# Reshaping a minibinder against HypC

The starting design was a helical minibinder of 66 residues, which laid its first two helices against the bacterial hydrogenase assembly protein HypC.

Target sequence: MCIGFPGRVIAVDDAGATVDQDGRVRRASTLLIPDITPGDHVYVAAGTIVERIDPAEAELIRATLLAAIALEQAEAETAAGSGGLA

Starting design: SSEEEEEIRRLFEELAPVFEKNRKKLGGKPGRRALEFFYEVFIRLAEKRGLDEERARRIFEEFLKA

Modelled complex:
Amino acid sequence: MCIGFPGRVIAVDDAGATVDQDGRVRRASTLLIPDITPGDHVYVAAGTIVERIDPAEAELIRATLLAAIALEQAEAETAAGSGGLA
Amino acid sequence: SSEEEEEIRRLFEELAPVFEKNRKKLGGKPGRRALEFFYEVFIRLAEKRGLDEERARRIFEEFLKA
């Protein structure tokens, strides 16, 4: 099951779009939204732009992912710290 | 069980304030896509912890109705 992620369109040609996802530049299909233009904030899933999104929405998605990563890091450290108290 | 539900709710409480804080900061309009992303992340974290996916979905849906 593929989770999507936001990106920013930096170029568009007749084969699709070039999307920047936090420094990772990738190709994505514009088949679903053919009028995508450079500068658009988009949600990309399975190599396809599925939605144009608001910059604020993109930021919220990023913040949510960062919180999830932080939770997993804290869980790992708590487990290690619990074992290290002796 | 109520212990499992409490653990699922605790997981939700760890993520929800981040989501709400950023939503308010950014004008209070999170959009459907951001909510779906939050939902997917929440479910995957619950599964990773061995928590029941269906109960996690119900808890998240209660949040959406509030």

Every structure and every change in binding described here was predicted, and none was measured.

The binder's Leu15, Val18, Phe19, Phe37 and Phe38 covered a largely nonpolar stretch of target helix, from Leu60 to Leu71. On either side, its Arg33, Lys48 and Arg49 formed salt bridges with the target's Glu51, Glu72 and Glu75, respectively. Each round mutated the current lead, beginning with this design.

## Round 1: N22L+P30H

In the N22L+P30H variant, the predicted interaction with the target was greatly weakened. Asn22 had only grazed the target's Leu60 and Ala63, and Pro30 had grazed Leu60. The variant could not be placed reliably. Losing proline may have loosened the binder's loop, but such faint contacts explained little.

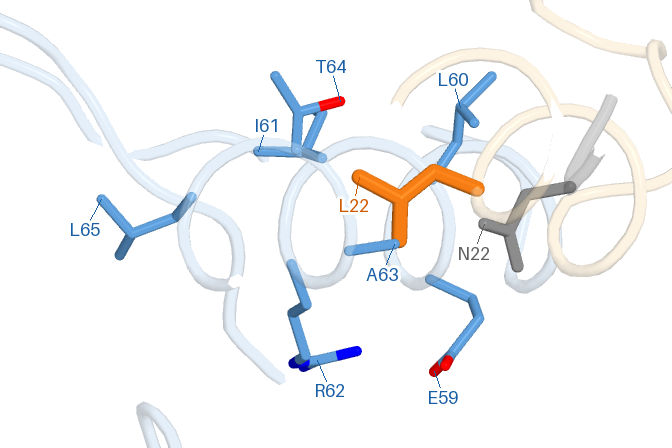
N22L is overlaid on the earlier pose near target Leu60 and Ala63, with the old side chain gray, the new one orange and target residues blue. Throughout, dashed lines are the polar contacts of just the one model drawn; a bond that most other predictions lack is treated as absent in the text.

## Round 2: E14D+L15V+R33F

Once E14D+L15V+R33F was made, the binder was expected to grip far more loosely than the current lead. Glu14 and Leu15 had rested against the target's Leu71, and both were shortened. Phenylalanine could not reproduce the salt bridge from Arg33 to target Glu51. Any of these might have mattered, but no dependable bound structure emerged.

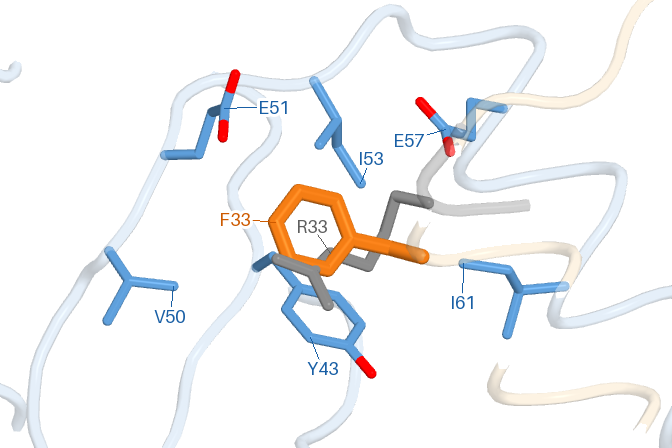
R33F is shown among target Tyr43, Glu51 and Ile53.

## Round 3: G28I+F38L

G28I+F38L probably left the binder holding the target more tightly, according to the prediction. In the loop, Gly28 had made no lasting contact, whereas Ile28 reached the target's Ala56 and Leu60. On the second helix, Leu38 only brushed target Thr64, where phenylalanine had sat firmly.

The added nonpolar contact plausibly outweighed the losses, which included Arg33's backbone hydrogen bond to target Glu57 and Arg49's salt bridge to target Glu75. Neither mutation was tested alone, and both were carried forward.

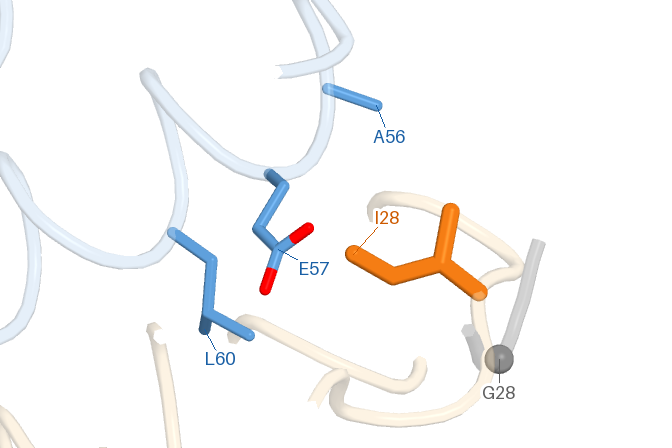
G28I is shown beside target Ala56, Glu57 and Leu60.

## Round 4: E36K+I59V

Against the current lead, E36K+I59V roughly tied on predicted affinity. Binder positions 36, on the second helix, and 59, on the third, had no persistent target contact before or after, which may explain why even a charge reversal mattered little. The pair was not kept.

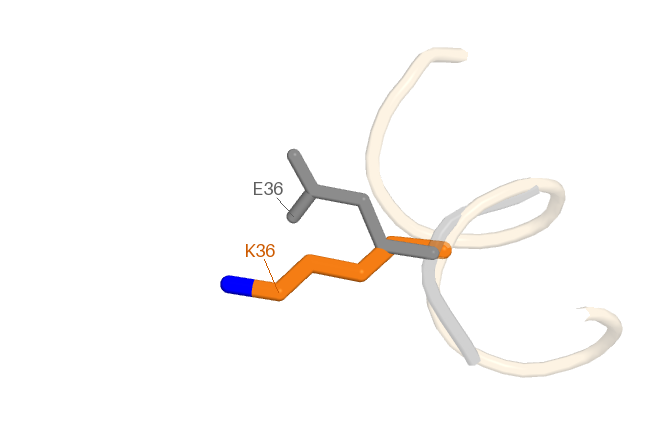
E36K is shown with no target residue near enough to draw.

## Round 5: K29E+F37T

In the K29E+F37T variant, the modelled interaction was much weaker, and no trustworthy pose was found. Lys29 had sat in the loop without engaging HypC, while Phe37 had nestled among the target's Ile3, Phe5, Ile61, Thr64 and Leu65. This round could not separate the loss of the ring from the reversal of charge.

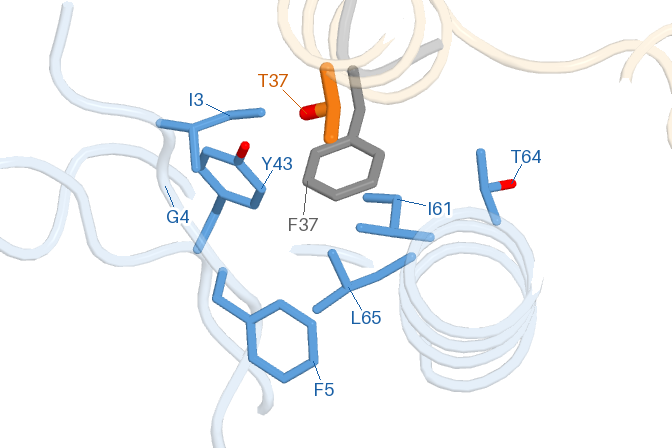
F37T is overlaid on the earlier pose near target Ile3, Phe5 and Ile61.

## Round 6: R33H+K48G

With R33H+K48G in place, the predicted grip was far looser than the current lead's. Arg33 had leaned on the target's Tyr43 and paired with its Glu51. His33 still met Glu51, but offered a hydrogen bond in place of the salt bridge. Gly48 gave up the bridge to target Glu72, and glycine also tends to destabilize helices. Removing positive charges opposite these acidic residues was a likely cost.

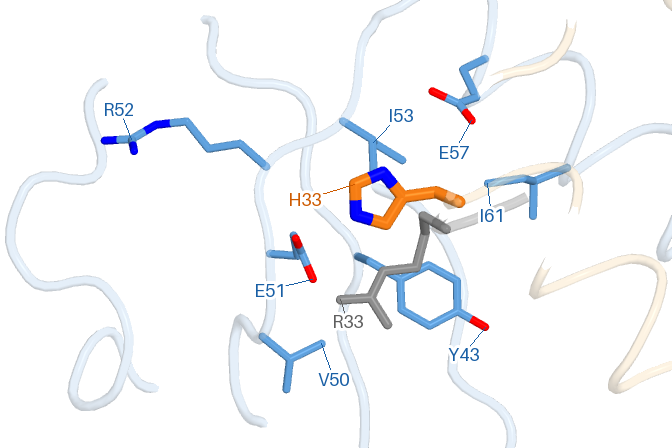
R33H is shown near target Tyr43, Glu51 and Glu57.

## Round 7: R23V+A34H

R23V+A34H was predicted to leave the binder attached much less tightly. Val23 preserved arginine's contact with the target's Leu60. Ala34 had fitted against target Glu57 and Leu60, with a backbone hydrogen bond to Glu57. His34 still hydrogen bonded to that glutamate but lost the close fit, suggesting little room for a ring.

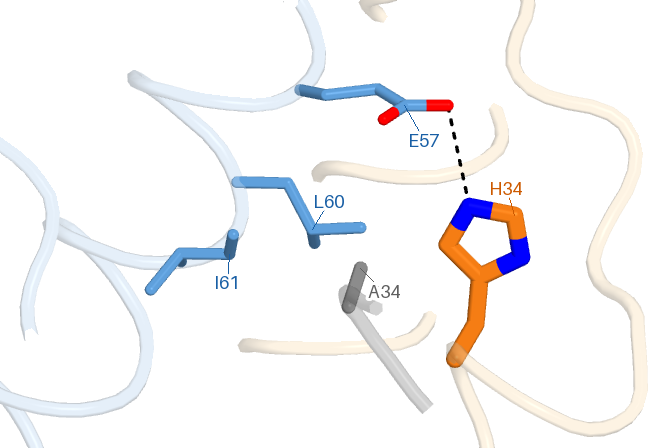
A34H is shown beside target Glu57, Leu60 and Ile61.

## Round 8: N22I+E40L+R49H

Against the current lead, N22I+E40L+R49H lost heavily on computed affinity. Asn22, Glu40 and Arg49 had touched the target's Ala63, Ile3 and Glu75, respectively. Separate parts of the interface changed at once, and without a credible pose the cause remained open.

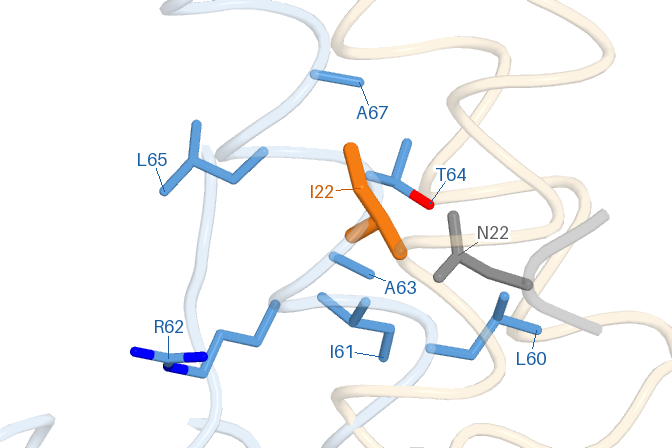
N22I is overlaid on the earlier pose near target Leu60, Ala63 and Thr64.

## Round 9: V18A+F37T+R44S

In the V18A+F37T+R44S variant, the predicted interaction was strengthened, and this became the current lead. Ala18 lost valine's contact with the target's Ala67. Thr37 stayed against target Ile61, Thr64 and Leu65 but no longer reached Ile3 or Phe5. Ser44 skimmed target Ile3, where arginine had skimmed Met1.

Although the binder's Arg33 gained contact with target Ile61, the contacts did not readily explain the improvement. Recall that F37T had fared badly alongside K29E: a poor combination need not condemn each of its mutations.

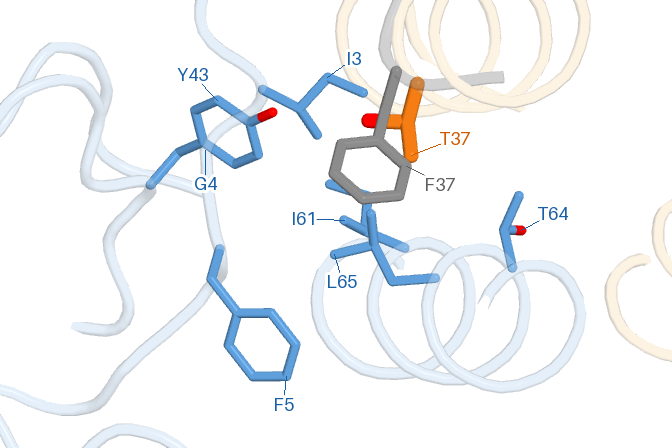
F37T is shown among target Ile3, Phe5, Ile61, Thr64 and Leu65.

## Round 10: E14K+K21E

Once E14K+K21E was made, the binder was expected to grip more tightly than the current lead. Lys14 kept the contact with the target's Leu71 and added a salt bridge to its Glu75. Position 21, also on the first helix, had no stable contact either way. Turning a negative charge positive near Glu75 seemed the likelier contributor, though it was not isolated. Both mutations were kept.

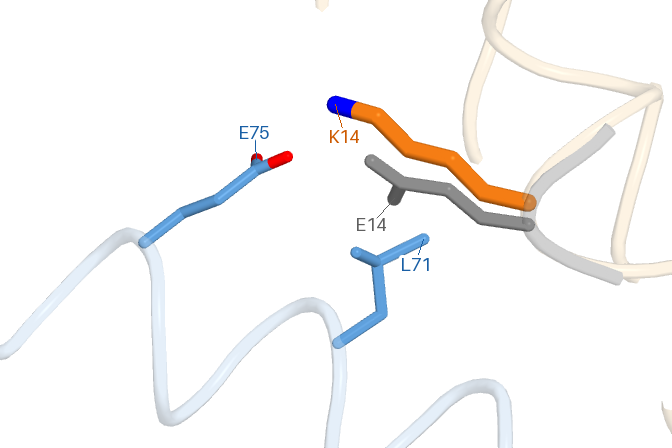
E14K is shown beside target Leu71 and Glu75.

## Round 11: S2P+V41A

By prediction, S2P+V41A left the binder holding on about as tightly, so the current lead stood. Position 2 remained outside the interface. Val41 had rested on the target's Ala68, whereas alanine only brushed Ala68 and Ile3. Lys14 lost its salt bridge, but the binder's Leu15 and Leu45 gained contact along the target helix, perhaps in compensation.

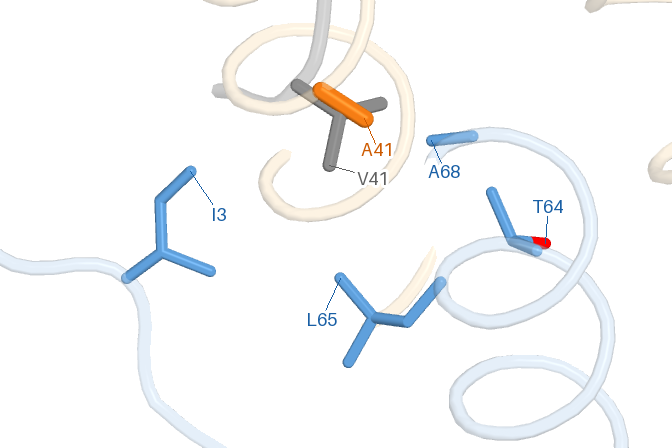
V41A is shown near target Ile3 and Ala68.

## Round 12: L38I+E40K

Against the current lead, L38I+E40K lost on predicted affinity. Ile38 still met the target's Thr64, and Lys40 still met its Met1 and Ile3, so the contacts gave no clear reason. Isoleucine may have suited the helix less well, or lysine may have been unwelcome near the target's positively charged amino terminus.

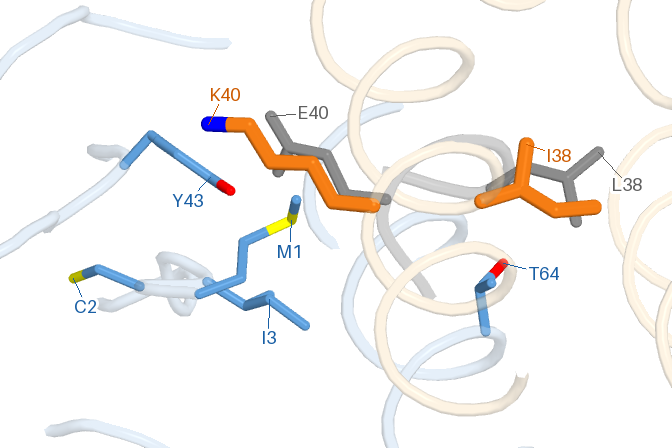
L38I+E40K is shown with target Met1, Ile3 and Thr64.

## Round 13: G31L+R33T+E40H

In the G31L+R33T+E40H variant, the computed interaction was sharply weakened. Leu31 touched the target's Glu57 but lacked glycine's backbone hydrogen bond to it. Thr33 traded the salt bridge with target Glu51 for a hydrogen bond and lost Ile53, while His40 lost target Met1. A poorer match to the acidic patch probably contributed.

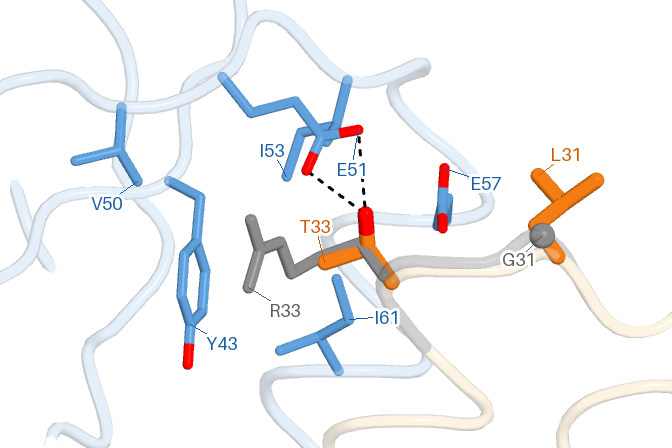
G31L+R33T is shown near target Glu51, Ile53 and Glu57.

## Round 14: G31E+R32E

With G31E+R32E made, the modelled grip was looser than the current lead's. Glu31 gave up the backbone hydrogen bond and put a negative charge beside the target's Glu57. Arg32 had formed a salt bridge with target Glu51, whereas Glu32 merely grazed Glu57. Repulsion appeared to have replaced attraction.

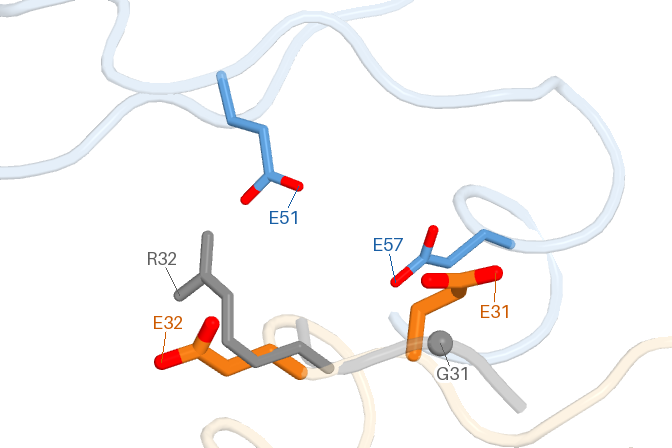
G31E+R32E is shown with target Glu51 and Glu57.

## Round 15: F19W+R32N

F19W+R32N probably left the binder less tightly bound, as modelled. Trp19 kept phenylalanine's contacts with the target's Leu60 and Thr64 and added a hydrogen bond to Thr64. However, Asn32 lost the bridge to target Glu51, and Gly31 lost its backbone bond to target Glu57. Both replacements of Arg32 had now accompanied a decline, suggesting that its charge was useful.

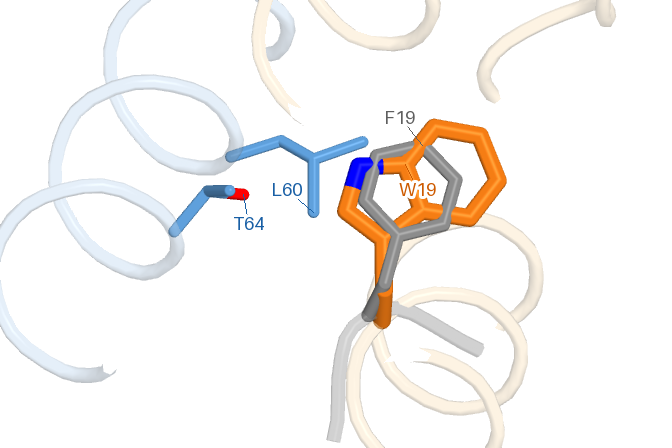
F19W is shown beside target Leu60 and Thr64.

## Round 16: L26S+T37L

Against the current lead, L26S+T37L fell far behind on predicted affinity. Leu26 had covered the target's Glu59 and Leu60, and the small, polar serine let both go. Leu37 met the same target residues as threonine. Elsewhere, Lys14 lost its salt bridge, and the binder's Phe19 and Arg23 lost contacts, hinting that the first helix had shifted.

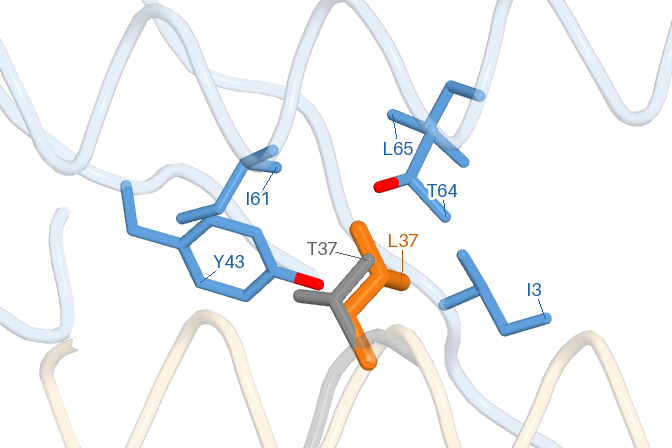
T37L is shown among target Ile61, Thr64 and Leu65.

## Round 17: L26P+E40V

In the L26P+E40V variant, the predicted interaction was weakened. Pro26 also let go of the target's Glu59 and Leu60, while Val40 kept target Ile3 but lost Met1. The binder's Lys14, Phe19 and Arg23 suffered the same losses as in the previous round, suggesting that Leu26 helped seat the first helix.

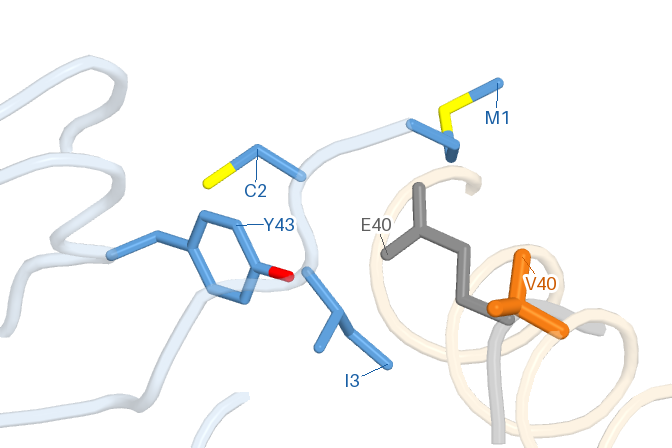
E40V is shown near target Met1, Cys2 and Ile3.

## Round 18: L11F+A34Y+E40I

Once L11F+A34Y+E40I was made, the binder was expected to grip far more loosely, and it could not be positioned with confidence. Leu11 had scarcely reached the target's Leu71, and Glu40 had lain against its Met1 and Ile3. Tyrosine at position 34, like histidine earlier, may have been too bulky beside target Glu57 and Leu60, though the other mutations could have contributed.

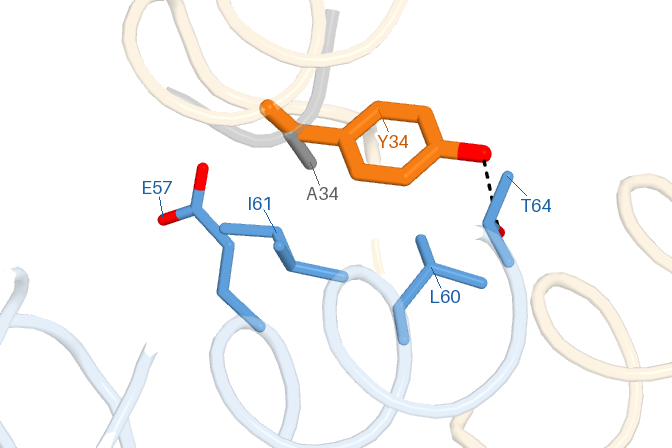
A34Y is shown near target Glu57, Leu60 and Ile61.

## The design carrying E14K+V18A+K21E+G28I+F37T+F38L+R44S

The best design overall combined the mutations of rounds 3, 9 and 10. It was predicted to bind far better than the start, with a confidently modelled interface.

Final design: SSEEEEEIRRLFEKLAPAFEENRKKLGIKPGRRALETLYEVFISLAEKRGLDEERARRIFEEFLKA

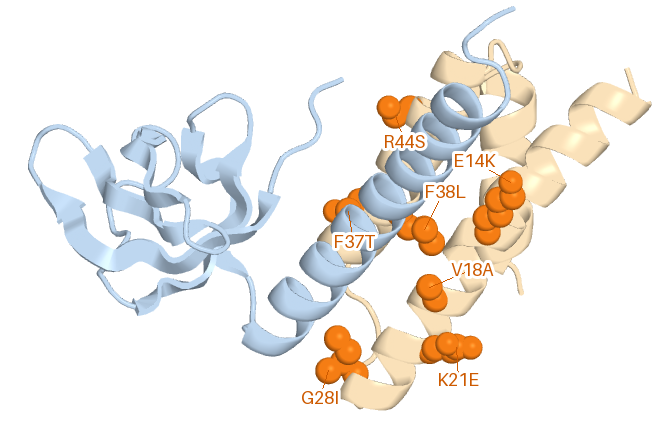
The whole final complex is shown with the target pale blue, the binder pale orange and side chains that differ from the start as orange spheres.

So what did HypC want from a binder? Because mutations always came in groups, each preference is an inference. Along the target helix, the predictions favored nonpolar cover: the binder's Phe19, Leu26 and Ile28 around target Leu60, and its Leu15 against target Ala68 and Leu71. Threonine and leucine sufficed at binder positions 37 and 38.

Around that patch, they favored positive side chains, with the binder's Arg32 and Arg33 facing target Glu51, Lys48 facing Glu72, and Lys14 and Arg49 facing Glu75. They also favored keeping the binder's Gly31 and Ala34 small, allowing backbone hydrogen bonds to target Glu57, and retaining its Glu40 by the target's amino terminus. The binder changes to avoid, by these predictions, were bulk at positions 31 and 34, negative charge near target Glu51 and Glu57, and removal of Leu26, Arg32 or Arg33.